# Mutations in a minibinder against sulfur carrier protein ThiS

The binder covers a patch of strands and adjoining loops on sulfur carrier protein ThiS from Campylobacterota, where nonpolar side chains lie among polar groups. It is a helical, 94-residue minibinder that meets this surface mainly through helices 2 and 3. All structures and binding outcomes here are predicted rather than measured.

Target sequence: MIKVSVNGEIKEIEENLNVKELIVVLNYTVKGFAIAINTTFVSLAKYEETMIQNGDTIDILAPVQGG

Starting binder sequence: MSFAKDLEIARELYSKFSKKQREEVASGAEAIVDAYLTEDREAYKSFLALLKSKVPKFRRQVKELLEKRGIDQYSPEFVGIMYALVVLYKEENQ

Predicted complex (target, then binder):
Amino acid sequence: MIKVSVNGEIKEIEENLNVKELIVVLNYTVKGFAIAINTTFVSLAKYEETMIQNGDTIDILAPVQGG
Amino acid sequence: MSFAKDLEIARELYSKFSKKQREEVASGAEAIVDAYLTEDREAYKSFLALLKSKVPKFRRQVKELLEKRGIDQYSPEFVGIMYALVVLYKEENQ
Repeated sequence: MIKVSVNGEIKEIEENLNVKELIVVLNYTVKGFAIAINTTFVSLAKYEETMIQNGDTIDILAPVQGG
Repeated sequence: MSFAKDLEIARELYSKFSKKQREEVASGAEAIVDAYLTEDREAYKSFLALLKSKVPKFRRQVKELLEKRGIDQYSPEFVGIMYALVVLYKEENQ
């Protein structure tokens, strides 16, 4: 288990997750969200190659209104 | 709008950010451009909103830009300006 901050809240998650898998673990099932890890925005093409590290600060914005 | 015009507008906007802000803005702008090119409208909206949230100065400057020039932030003109920001950052940091 590793610890990360997601939108300001500390979460414990499995090791060796990429961004695509993280989304599933965190129940972000809608499409069209945005994610940044620390100060780097992760584009859609980089979800599978971008690994989550212990101590990462993760900011996620999902479309919740209008949709 | 030509890319030369996009660069002119982007250079004015870029000049207002600190070095640390430029890195984050360029990263976000690149994600916005990528979402546009892959035709993912919801991702476009989300990256734009997230960048505004992470960099309040970007939010303020974009609001002023849109009002001053009558540009829709979901238009090709705005995307061109975002791409120009990415180009400026890459040139500065070569």

Mutations always refer to the binder. Each mutant is made from, and compared with, the parent sequence, meaning the best design up to that point.

## S27Q

Binder S27, in helix 2, rests against target F41 and hydrogen-bonds to its backbone. The S27Q mutant is predicted to bind far worse. No reliable complex emerges, suggesting that glutamine is too long for this close approach to the backbone.

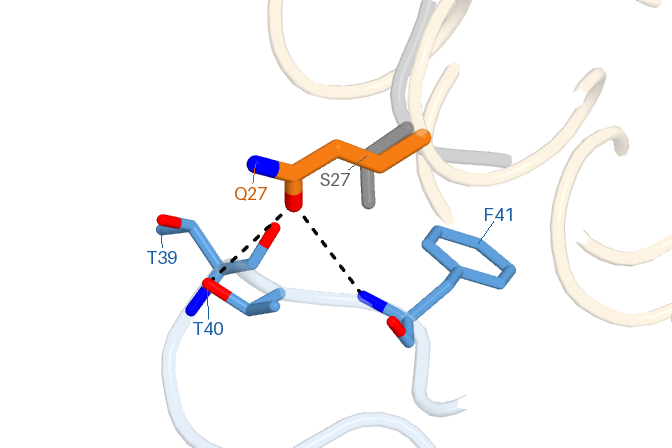
S27Q near target T39, T40 and F41, with the old side chain gray, the new one orange and target residues blue. The close-ups each come from a single predicted structure, whose polar contacts are dashed; the text counts only contacts that most of the models share.

## S46E

Binder S46, in helix 3, hydrogen-bonds to the backbone of target G32 and touches target F33 and A34. The computed effect of S46E on binding is strongly unfavorable. The mutant cannot be placed with confidence, perhaps because a carboxylate is costly to bury on this largely nonpolar patch.

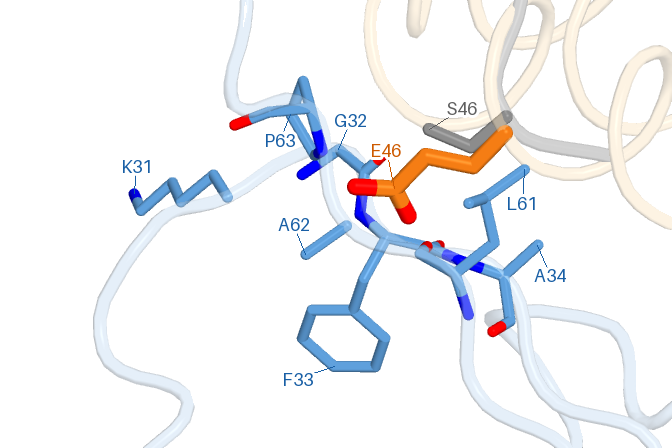
S46E, overlaid on the parent's pose, near target G32, F33 and A34.

## L51E

Binder L51, in helix 3, lies against target F41. L51E is likely a major setback. Its binding geometry is uncertain, but a charged side chain plausibly makes a poor partner for the aromatic ring.

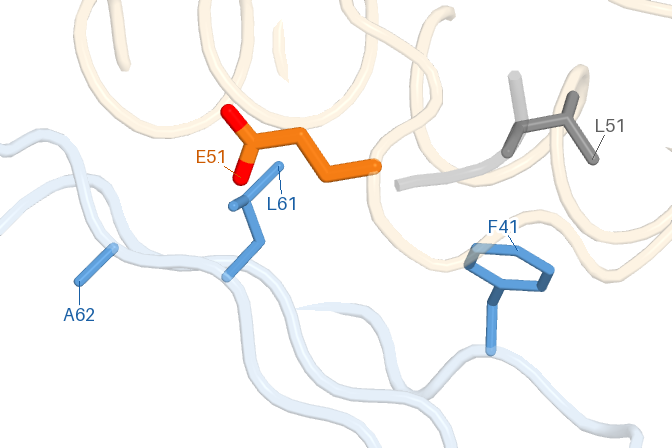
L51E, overlaid on the parent's pose, near target F41, L61 and A62.

## E23R+E24I

In binder helix 2, E23 has no consistent target contact, while E24 grazes target T39 and F41. Introducing E23R+E24I greatly raises predicted affinity, and this mutant becomes the parent sequence.

Binder R23 hydrogen-bonds to target T39 and T40, and binder I24 settles against target T39, although binder K54 loses its packing with target A36 and F41. Arginine's reach and isoleucine's nonpolar surface may both suit threonines, which offer a hydroxyl and a methyl group. This comparison does not separate the two contributions.

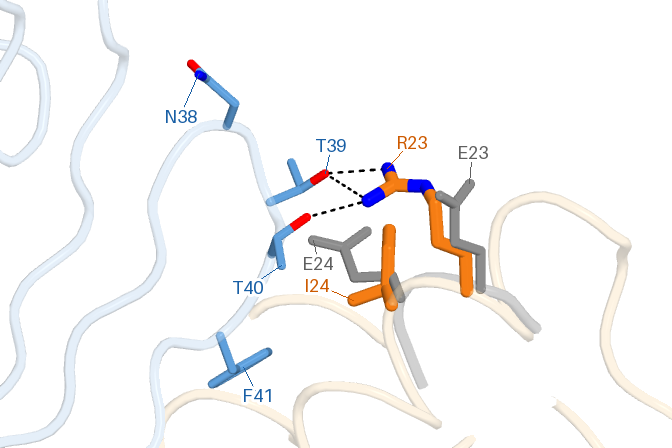
E23R+E24I near target N38, T39, T40 and F41.

## E30Q

Binder E30, in helix 2, makes only glancing contact with target K46. The E30Q mutant is modelled as a weaker binder. The glutamine finds no steady partner, and binder F47 loses a contact with target L44. Removing the negative charge may sacrifice an attraction to the lysine that needs no tight contact.

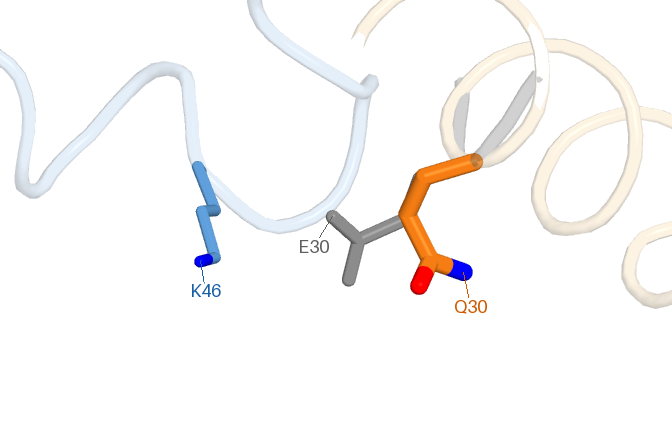
E30Q near target K46.

## E42T+L50F

In helix 3, binder E42 brushes target K31, G32 and P63, while binder L50 nestles among target A34, I35, F41 and L61. The prediction for E42T+L50F is highly unfavorable. No dependable pose results. A rigid ring may fit the leucine's site poorly, although E42T could also be responsible.

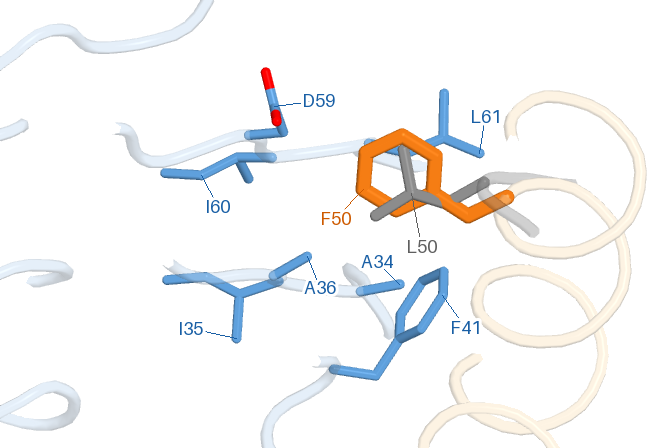
L50F among target A34, I35, F41 and L61.

## R23V

Binder R23 hydrogen-bonds to target T39 and T40. R23V is likely a large step backward. The model yields no convincing complex, and since valine is short and lacks side-chain hydrogen-bond donors, the result suggests that the arginine's bonds matter.

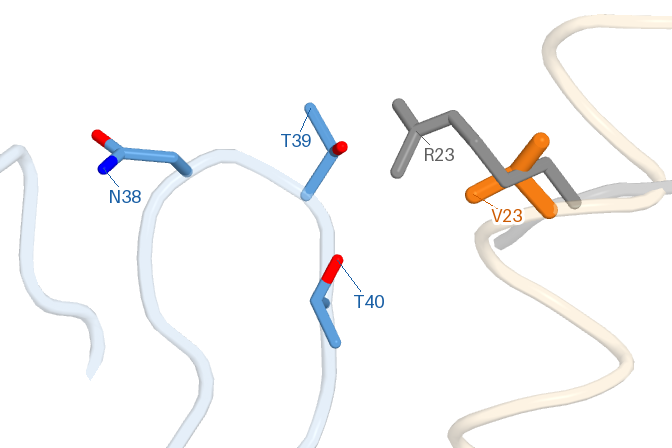
R23V near target N38, T39 and T40.

## D34E+L50Y

Binder D34, in helix 2, touches target S43 and hydrogen-bonds to the backbone of target L44 and A45. Binder L50 contacts target A34, I35, F41 and L61. Introducing D34E+L50Y sharply lowers expected affinity. The mutant's placement is unresolved. Glutamate may overshoot the backbone groups, tyrosine may crowd the nonpolar site, or both.

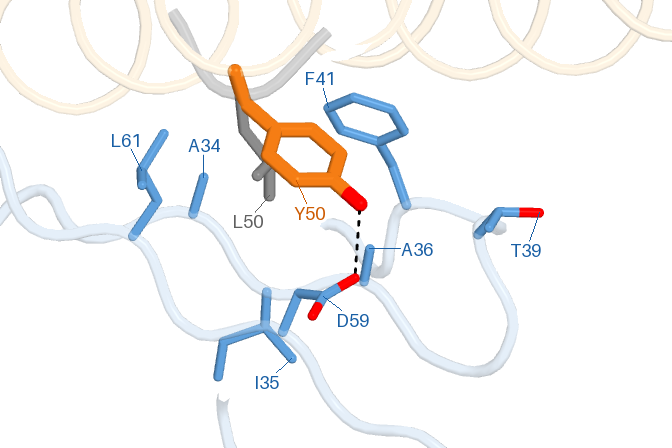
L50Y among target A34, I35, F41 and L61.

## D34A+R41H

Binder D34 engages the target's S43–A45 loop, whereas binder R41, in helix 3, has no regular target partner. The D34A+R41H mutant is predicted to bind much more weakly. It adopts no trustworthy pose. Loss of the aspartate's hydrogen bonds is the simplest explanation, though an indirect effect of R41H remains possible.

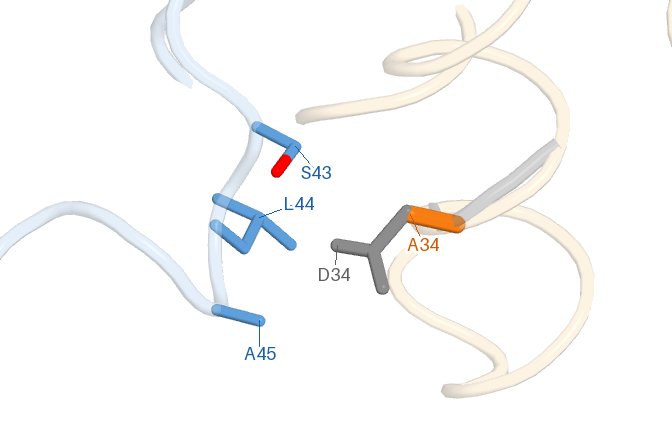
D34A, overlaid on the parent's pose, near target S43, L44 and A45.

## L51Y

Binder L51 has target F41 as its only partner across the interface. For L51Y, the computed verdict is strongly unfavorable. Tyrosine still lies against the same ring, so the contacts do not explain the drop. Together with L51E, the result suggests a preference for a nonpolar side chain of moderate size.

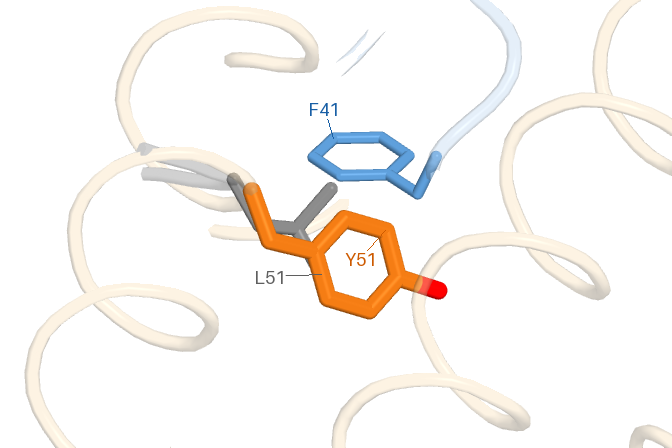
L51Y beside target F41.

## K20E+T38R

In binder helix 2, K20 makes no sustained target contact and T38 leans on target L44. K20E+T38R is likely an improvement, and both mutations are carried forward.

Binder R38 spans target L44 and A45, binder E20 just reaches target T39, and binder A43 loses contact with target L44. The long arginine may cover the loop more fully, but neither mutation can be credited alone.

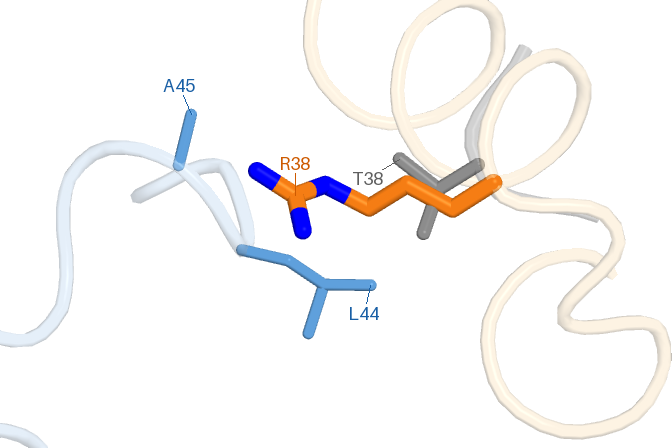
T38R beside target L44 and A45.

## S15E+F47H

Binder S15, in helix 1, lacks a steady target contact, while binder F47, in helix 3, presses against target A34, F41, V42 and L44. Introducing S15E+F47H greatly reduces modelled affinity.

The histidine retains only target A34 and F41, and binder D34 loses both hydrogen bonds to the target backbone. Binder E15 remains unengaged, so the smaller, more polar ring is the likelier cause, although it is not tested alone.

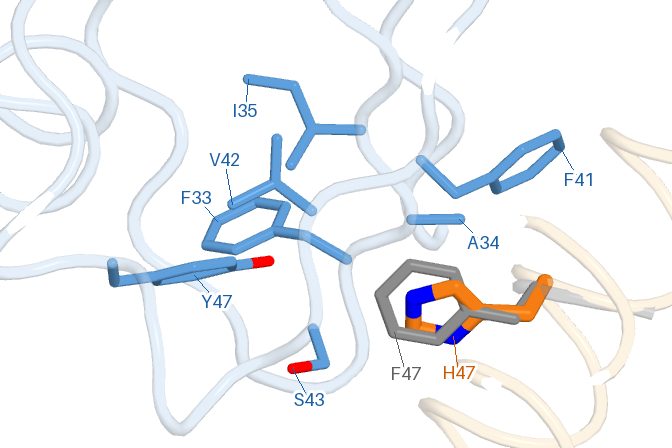
F47H near target A34, F41 and V42.

## S46M

Binder S46 contacts target F33 and A34 and hydrogen-bonds to the backbone of target G32. The S46M mutant is expected to bind about as well as the parent sequence, which stays unchanged.

Methionine gives up the hydrogen bond but extends to target L61, A62 and P63, and binder A43 regains target L44. Added packing may offset the lost bond, which points to charge rather than length as the difficulty with S46E.

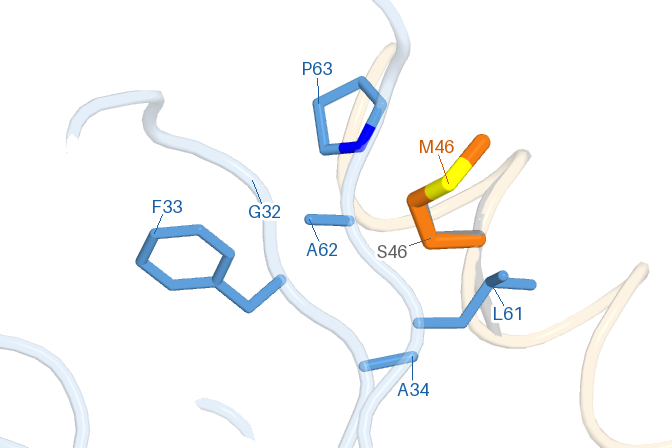
S46M near target F33, A34, L61, A62 and P63.

## D40E

Binder D40, in the loop between helices 2 and 3, sits against target L44. The predicted effect of D40E is favorable, and it joins the parent sequence. Glutamate keeps that contact, and binder A43 again touches target L44. The extra methylene may allow a snugger fit around the leucine without altering charge.

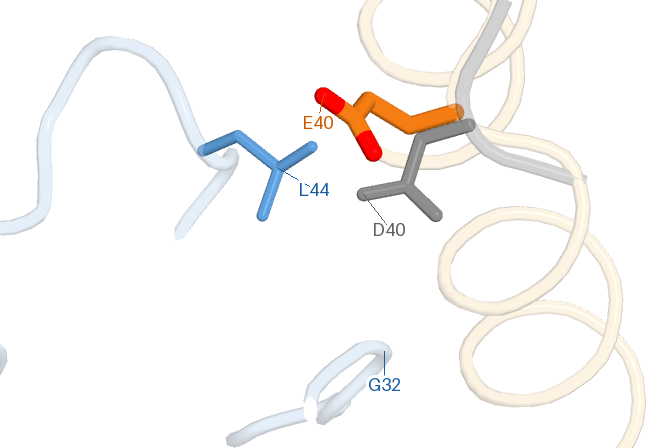
D40E near target G32 and L44.

## S27Q+L50M

Binder S27 touches target T40 and F41, hydrogen-bonding to the latter's backbone, while binder L50 meets target A34, I35, F41 and L61. S27Q+L50M is likely a severe setback.

Methionine adds target D59 and I60 to the leucine's contacts, but glutamine loses the backbone bond. Among other shifts, binder R23 loses its bond to target T40 and binder I24 leaves target T39. Given the result for S27Q alone, glutamine probably displaces this part of helix 2. The methionine's own effect is unknown.

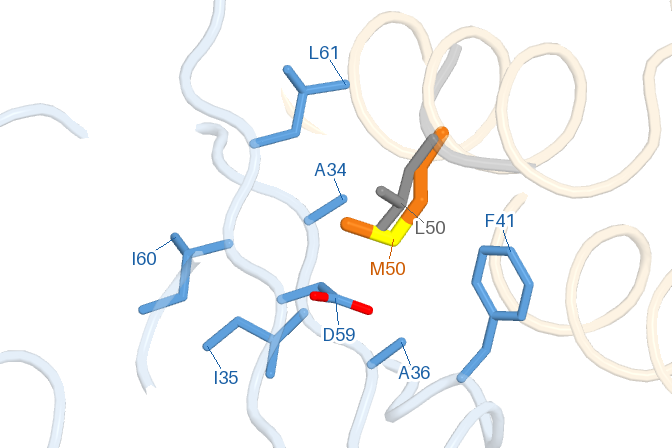
L50M among target A34, I35, F41, D59, I60 and L61.

## L66I

Binder L66, in helix 4, has no persistent contact with the target. Introducing L66I leaves predicted affinity about the same, and the mutation is not retained. Isoleucine also stays off the interface, which probably explains the tolerance, although binder A49 gains a contact with target L61.

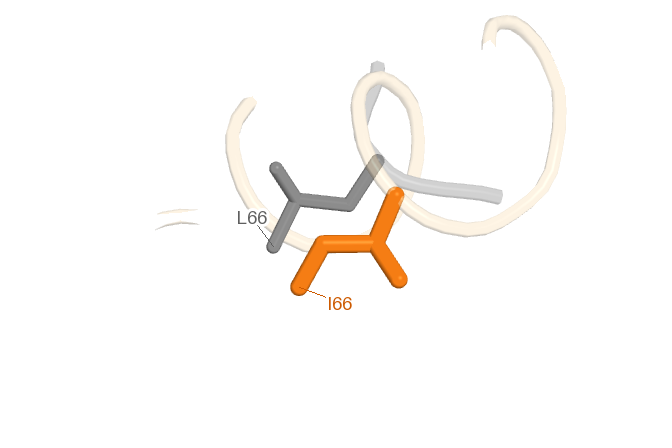
L66I, with no target residue close enough to be drawn.

## L66V

L66V puts a smaller side chain in place of the same noncontacting leucine. This mutant is computed to bind much like the parent sequence and is not carried forward. Valine makes no steady target contact either, and the loss of packing between binder K54 and target D59 has little apparent cost.

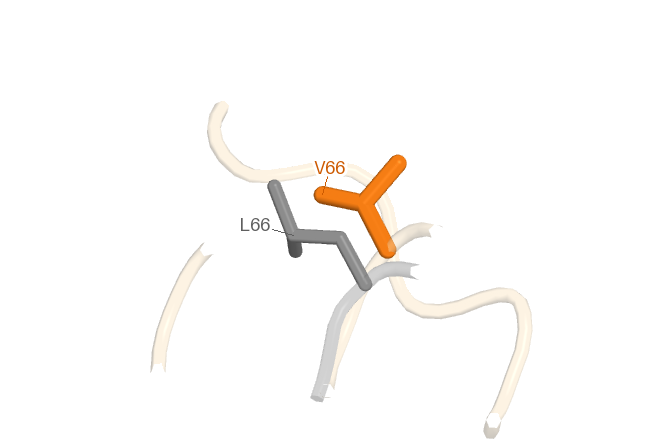
L66V, with no target residue near enough to show.

## G28W+D34F

In helix 2, binder G28 skims target F41, while binder D34 touches target S43 and hydrogen-bonds to the backbone of target L44 and A45. The modelled effect of G28W+D34F is highly unfavorable. No well-defined complex is obtained. Phenylalanine cannot reproduce the aspartate's hydrogen bonds, and tryptophan may not fit where glycine sits, so either could contribute.

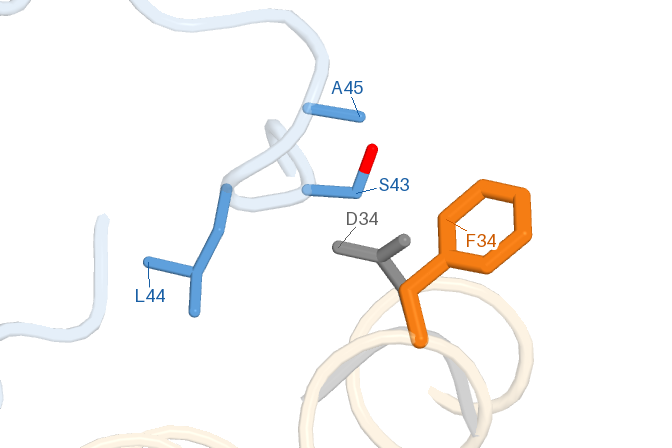
D34F, overlaid on the parent's pose, near target S43, L44 and A45.

## K20E+E23R+E24I+T38R+D40E

The highest-ranked design carries these five mutations. It is predicted to bind far better than the starting sequence, and its interface is modelled with confidence.

Final binder sequence: MSFAKDLEIARELYSKFSKEQRRIVASGAEAIVDAYLREEREAYKSFLALLKSKVPKFRRQVKELLEKRGIDQYSPEFVGIMYALVVLYKEENQ

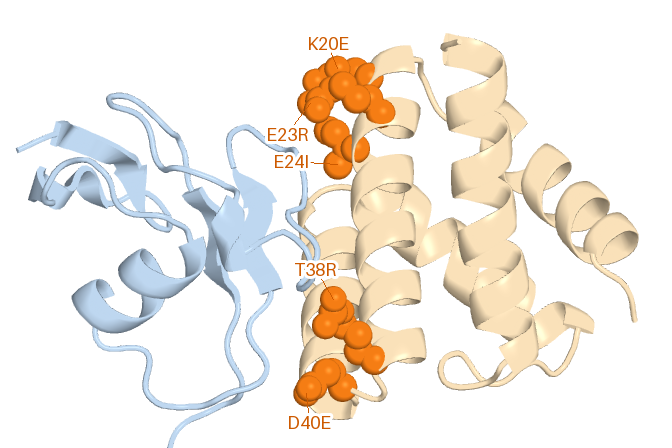
The final complex, with the target pale blue, the binder pale orange and side chains that differ from the start as orange spheres.

## What the predictions favor against ThiS

The predictions favor a nonpolar center, with binder F47, L50 and L51 gathered around target F41 and together covering target A34, I35, V42 and L61. Leucine is preferred to glutamate or tyrosine at binder position 51. Histidine at 47 and aromatic rings at 50 also look unsuitable, although that evidence comes from double mutants.

Around this center, they favor short polar side chains where the binder meets the target backbone: binder S27 at target F41, and binder D34 at target L44 and A45. Every mutant that lengthens either side chain or removes its polar group ranks far lower. Binder position 46 accepts serine or methionine, but glutamate is best avoided.

At the edges, the preferred design sets binder R23 and I24 against the target's T39–T40 loop, and binder R38 and E40 against target L44. It also keeps complementary charges, with binder E30 near target K46 and binder K54 in a salt bridge with target D59. The predictions disfavor valine at binder position 23 and glutamine at 30, whereas conservative changes at 66, away from the interface, make little difference.